# Mutating a nanobody against a bacterial DUF4258 protein

The target was a bacterial DUF4258 domain-containing protein, possibly a single domain of it, and the binder was a 121-residue nanobody.

Target sequence: MPILSLKSARSKIREILQGGHSTVFPTVHCKERMIERNVQMDDLLHLLFWGTVEHGQELDDKAQNIFRVTGGDIEGEPLIVVVQIVIEDNRLNCISVF

Starting nanobody: DVQLQESGGGSVQAGGSLTLSCTASGLDARFYRMGWYRQAPGKERELIATIYWNGMIMYKDSVQGRFIITRDNTGDNTKSTVTLQMNRLKPEDTAVYYCNTRNWRTGVSTWGQGTRVTVSS

Computed backbone of the complex, before any changes:
Amino acid sequence: MPILSLKSARSKIREILQGGHSTVFPTVHCKERMIERNVQMDDLLHLLFWGTVEHGQELDDKAQNIFRVTGGDIEGEPLIVVVQIVIEDNRLNCISVF
Amino acid sequence: DVQLQESGGGSVQAGGSLTLSCTASGLDARFYRMGWYRQAPGKERELIATIYWNGMIMYKDSVQGRFIITRDNTGDNTKSTVTLQMNRLKPEDTAVYYCNTRNWRTGVSTWGQGTRVTVSS
């Protein structure tokens, strides 16, 4: 499984979002956090498309292609998502929002 | 500019079925969720079903299991048709049903003119 640079991750996220199959999967934890923050799926997609990609904070995040995407929701309010890029499945696993 | 063409609706007895259709054009279907809202007299408009380009679906609890939303995009993604199959209709489903599109990149929404559904006992 290739390890993505920040630039490649930014590009890959947009590519996946433009795909024709189920591509974005919030975890149970992410869904709970979205409810707590009043974050809707549209806000999550908006952030993933426009946001700035940073390395994840855990030691093994790089090997798993886990990144932080920082930006805003559709209304411009600050939002961060922790996302795993699963290249072989053309999928984004959304782990949590802040 | 997104343009919506709604069809379907009408009157049916309780227990019956109706199919609503909405075709969106003037868009790139990959960036739009589509869905249905309804508004009964004296009530607030409520979201009842949504479907994203990637097949993700959400239903309001009161229609879960009775209503089925499907979506078909043209191969070039310039048109998207959403169908709402409404089964086991009840008098409380009587409302004006509105097709809605929302661009998840920009937040811009487009609304249909509304389609009346009447369910008689």

Residues are numbered sequentially along each chain, not by an antibody scheme. Every structure and binding effect here was inferred by computation, and none was observed experimentally.

The starting design sat against a largely helical surface. The nanobody's R33 (CDR1) and R102 (CDR3) formed salt bridges with target D42, to which its Y52 (CDR2) also hydrogen-bonded. Its W53 and W104 both lay against target L17 and L45, while the backbone of its R105 hydrogen-bonded to target H46 and W50. Each round mutated the incumbent, the best design so far, and was judged against it.

## Round 1: G107->R

With G107->R in CDR3, the modelled interface deteriorated sharply. Glycine had only grazed target I74, and the arginine variant could not be placed reliably. Despite the acidic target residues nearby, a long side chain may not have fitted.

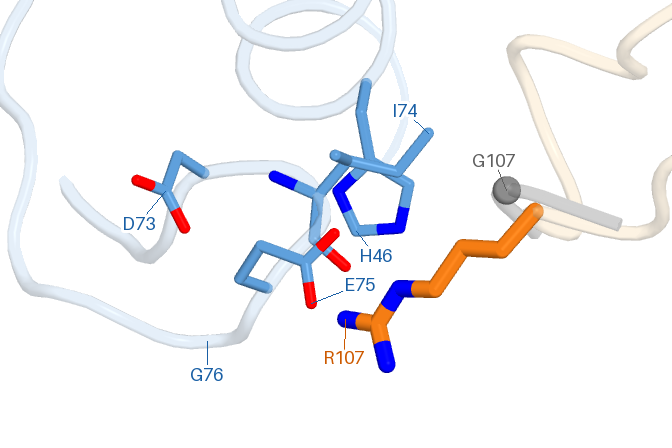
G107->R near target H46, I74 and E75, with the old side chain gray, the new one orange and target residues blue. The close-ups each come from a single predicted structure, whose polar contacts are dashed; some don't hold up in repeat predictions, and the text doesn't count them.

## Round 2: Y52->W and W104->H

Pairing Y52->W with W104->H was predicted to be strongly deleterious. Y52 had packed against target M41, D42 and L45, and W104 against target L17, D42, L45 and F49. No dependable pose emerged. One mutation removed a hydrogen-bonding hydroxyl and the other shrank a hydrophobic surface, but their effects could not be separated.

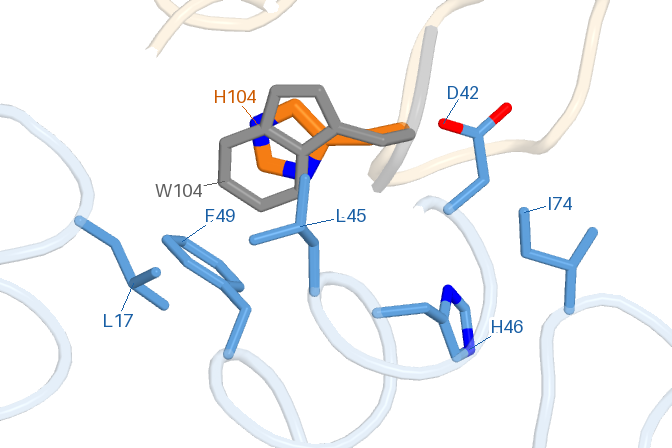
W104->H, overlaid on the incumbent's pose, near target L17, L45 and F49.

## Round 3: F31->D

F31->D in CDR1 made the modelled interface much worse. The ring had rested on target Q18, whereas aspartate left the binding mode uncertain. A small, charged group was probably a poor replacement for that flat surface.

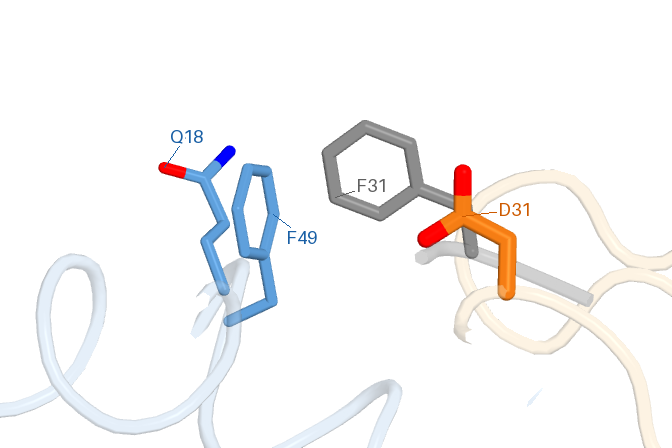
F31->D with target Q18 and F49.

## Round 4: F31->T

F31->T was predicted to be highly deleterious too, and gave no trustworthy pose. Since threonine is uncharged, losing the ring against target Q18 seemed a likelier common cause than charge.

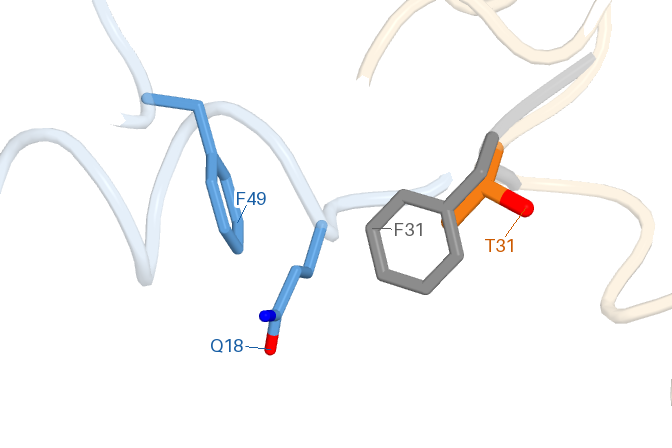
F31->T, superimposed on the incumbent's pose, beside target Q18 and F49.

## Round 5: G107->W

The modelled interface deteriorated greatly under G107->W. A bulky indole replaced the glycine beside target I74, and the complex became ill-defined, consistent with a shortage of room.

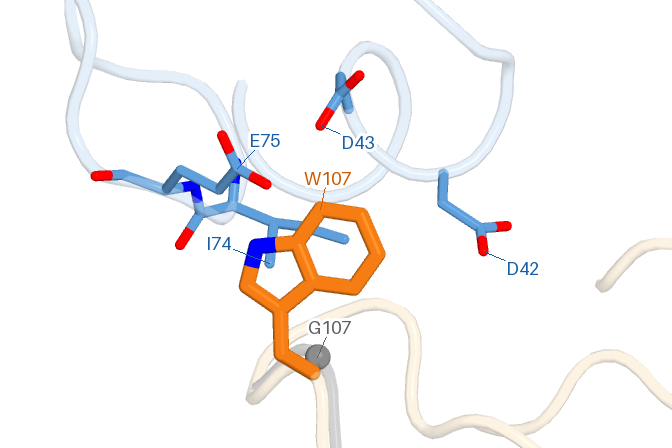
G107->W, laid onto the incumbent's pose, near target D42, D43, I74 and E75.

## Round 6: Y52->M

Y52->M in CDR2 was predicted to be severely deleterious. No convincing placement was found. Methionine is hydrophobic, but offers neither tyrosine's rigid ring against target M41 and L45 nor its hydroxyl for target D42.

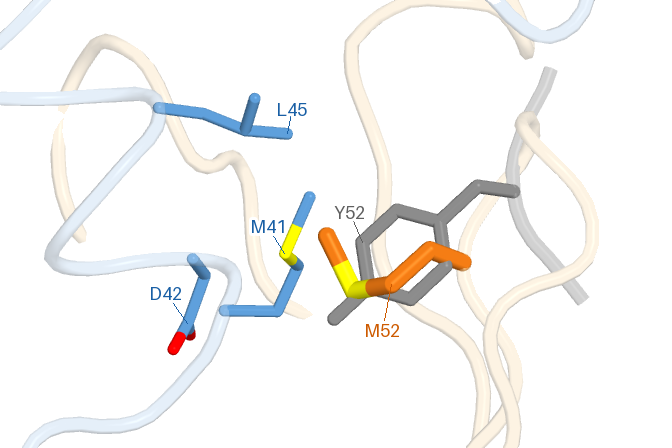
Y52->M with target M41, D42 and L45.

## Round 7: Y52->K and W53->F

Together, Y52->K and W53->F caused a steep deterioration of the modelled interface, leaving the pose unresolved. Lysine removed the ring at 52, while phenylalanine lacked the indole NH available for W53's hydrogen bond to the target G19 backbone. Either could have been responsible.

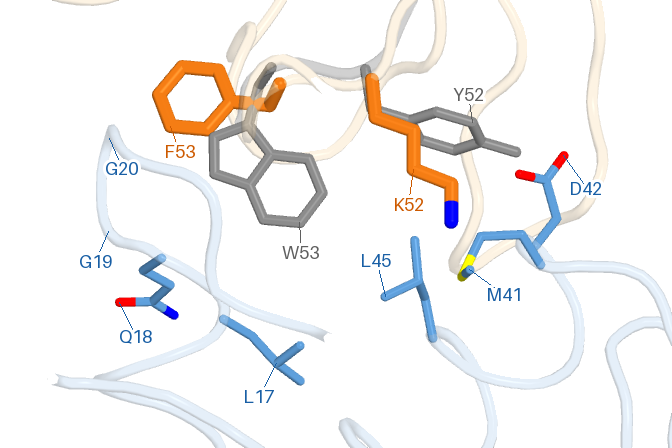
Y52->K and W53->F, overlaid on the incumbent's pose, near target L17, G19, D42 and L45.

## Round 8: G107->L

For G107->L, the prediction was strongly deleterious. Leucine might have complemented target I74, yet no credible pose resulted. Charged, aromatic and aliphatic replacements had all fared alike, suggesting that the loop needed glycine's small size or backbone freedom.

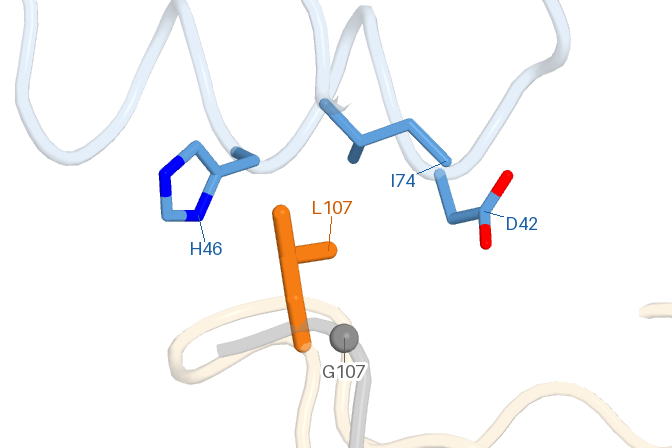
G107->L near target D42, H46 and I74.

## Round 9: R33->K

R33->K in CDR1 badly degraded the modelled interface. Arginine had formed a salt bridge with target D42, and lysine gave no reliable pose despite keeping the charge. Arginine's reach and planar hydrogen-bonding group probably mattered.

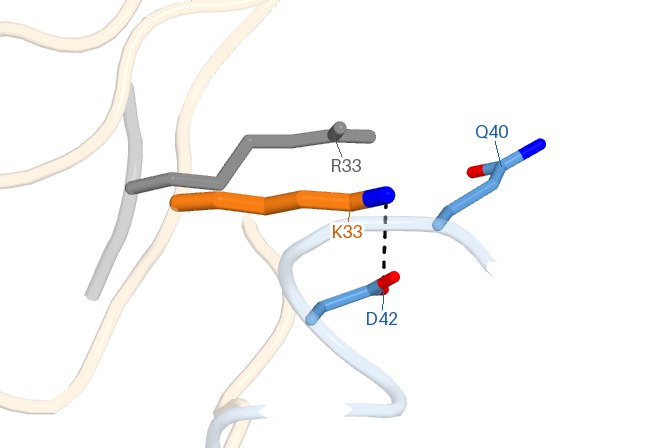
R33->K beside target Q40 and D42.

## Round 10: W53->S and M58->Q

With W53->S and M58->Q in CDR2, the modelled interface improved greatly, and this design became the incumbent. Serine gave up tryptophan's contacts with target L17 and G19 and only brushed target L45. M58 had grazed target M41, while Q58 had no consistent partner in this model.

Nearby, the nanobody's N54 gained packing against target M41 and a hydrogen bond to the target V24 backbone, while its Y52 lost L45 packing and the D42 hydrogen bond. Removing bulk may have let CDR2 settle differently, but neither mutation was tested alone.

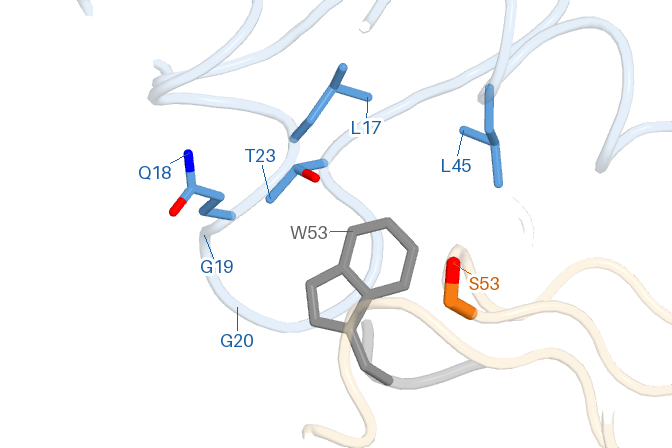
W53->S near target L17, G19 and L45.

## Round 11: W104->F

W104->F in CDR3 was predicted to be beneficial and was carried forward. Phenylalanine no longer reached target L17, but kept the packing on target D42, L45 and F49 and the backbone hydrogen bond to target H46. The smaller ring may have fitted more comfortably, though no new contact accounted for the gain.

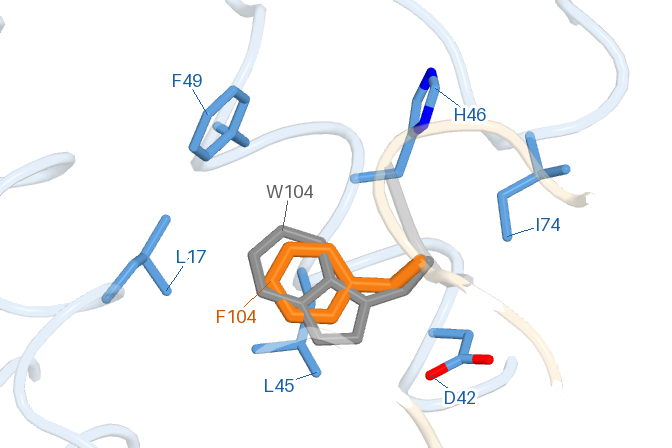
W104->F among target L17, D42, L45, H46 and F49.

## Round 12: R30->D

The modelled interface deteriorated drastically with R30->D in CDR1. Arginine had lain against target Q18 and G20 and hydrogen-bonded to the Q18 backbone. Aspartate, which yielded no settled pose, is shorter and cannot donate such a bond.

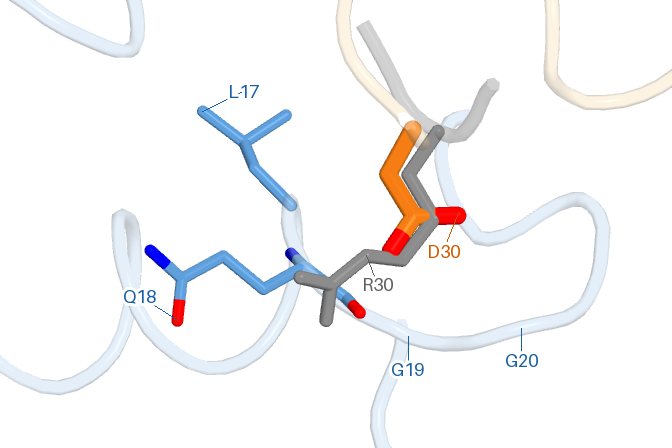
R30->D near target Q18, G19 and G20.

## Round 13: F104->L

F104->L was predicted to be very deleterious. Phenylalanine had covered target D42, L45 and F49, but the leucine variant could not be positioned with confidence. Hydrophobicity alone was apparently insufficient without a flat ring.

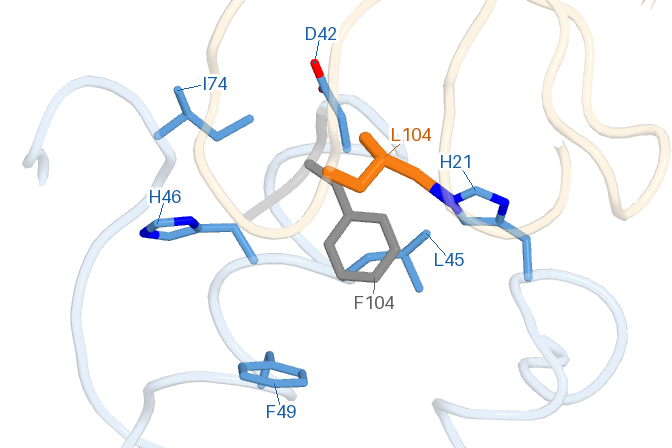
F104->L near target D42, L45, H46 and F49.

## Round 14: N103->F

N103->F in CDR3 improved the modelled interface and joined the incumbent. Neither residue touched the target consistently, so the effect was presumably indirect. In CDR1, R30 traded its contacts with target Q18 for a backbone-to-backbone hydrogen bond with target H21. F31 gained packing on target G20 and its own backbone hydrogen bond to H21.

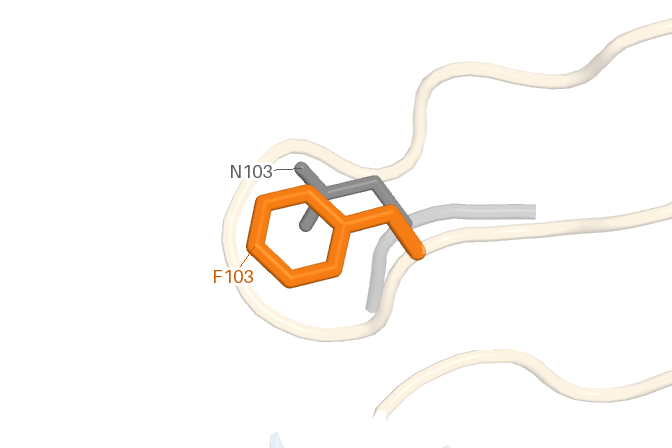
N103->F, with no target residue close enough to be drawn.

## Round 15: Y52->R

A strongly deleterious effect was predicted for Y52->R. By this stage, tyrosine packed against target H21, M41 and D42, and hydrogen-bonded to target Q40, D42 and the M41 and D42 backbone. Arginine produced no dependable pose, suggesting that a charge complementary to D42 could not replace this fit.

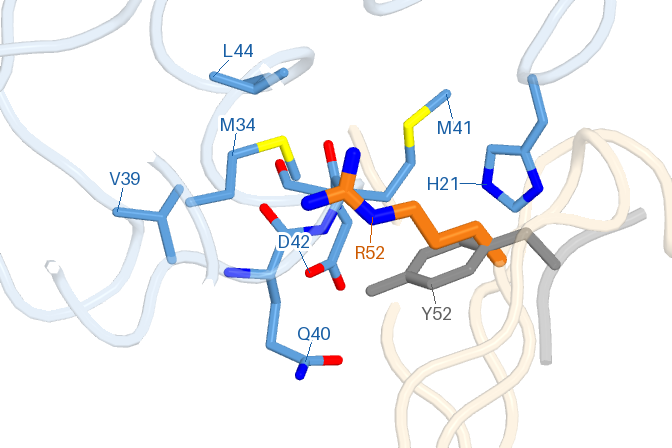
Y52->R, superimposed on the incumbent's pose, near target H21, Q40, M41 and D42.

## Round 16: F31->W and Y32->D

Under F31->W and Y32->D in CDR1, the modelled interface deteriorated. Tryptophan kept the contacts with target G20 and H21, exchanging packing on target Q18 for a hydrogen bond to its backbone. Position 32 skimmed target H21 both before and after. The nanobody's R33 and Q58 lost the hydrogen bonds they had been making to target Q40, which may explain the decline, though neither mutation could be singled out.

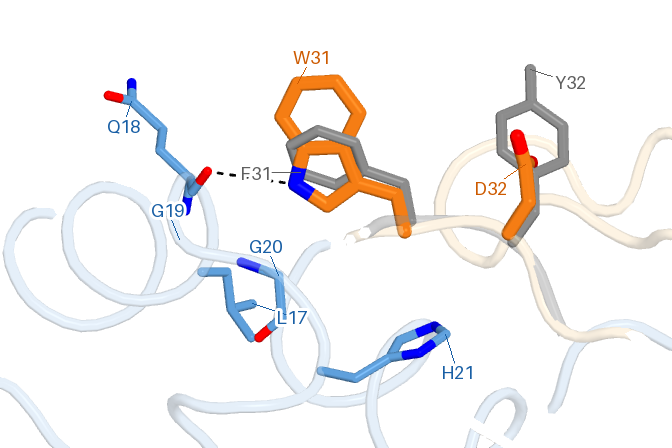
F31->W and Y32->D near target Q18, G20 and H21.

## Round 17: S53->A

S53->A in CDR2 was predicted to be neutral, so serine stayed. Alanine kept the backbone hydrogen bond to target H21 and replaced serine's side-chain hydrogen bond with packing on that residue. The hydroxyl therefore seemed dispensable.

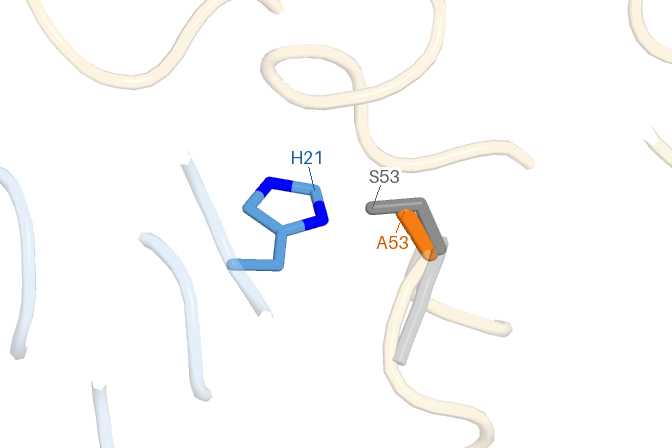
S53->A beside target H21.

## The final design

The best design carried W53->S, M58->Q, N103->F and W104->F. Its modelled interface was confidently placed and much improved over the start.

Final nanobody: DVQLQESGGGSVQAGGSLTLSCTASGLDARFYRMGWYRQAPGKERELIATIYSNGMIQYKDSVQGRFIITRDNTGDNTKSTVTLQMNRLKPEDTAVYYCNTRFFRTGVSTWGQGTRVTVSS

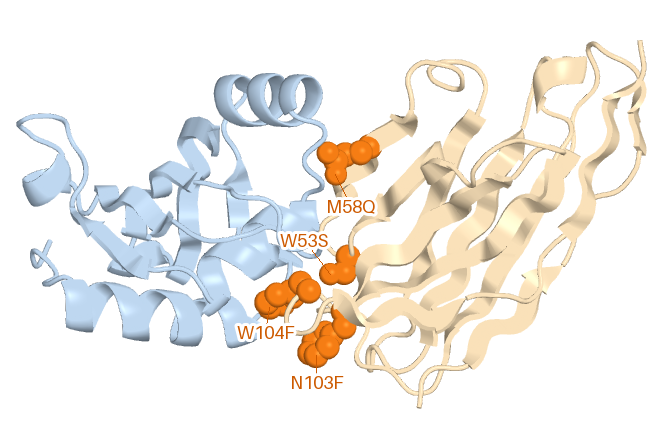
The final complex, with the target pale blue, the nanobody pale orange and side chains that differ from the start as orange spheres.

## What this target wants from a binder

The predictions favor a polar network around target Q40 and D42. Nanobody R33 and Y52 engaged both residues, T50 and Q58 hydrogen-bonded to Q40, and R102 formed salt bridges with target D42, D43 and E75.

Hydrophobic packing flanked that network. The models favor phenylalanine at nanobody position 104, against target L45 and F49, and at 31, against target Q18 and G20. Nanobody M56 covered target P26, K31, M34 and M41, though it was never varied.

Target H21 drew hydrogen bonds from nanobody positions 30, 31, 53 and 54, largely involving backbone atoms. At 53, either serine or alanine was predicted to serve. Phenylalanine was favored at 103 without steady target contact.

The predictions argue against replacing the nanobody's Y52 or G107, swapping R33 for lysine, putting aspartate at 30, or giving up the rings at 31 and 104. Throughout, side-chain shape appeared to matter alongside charge and hydrophobicity.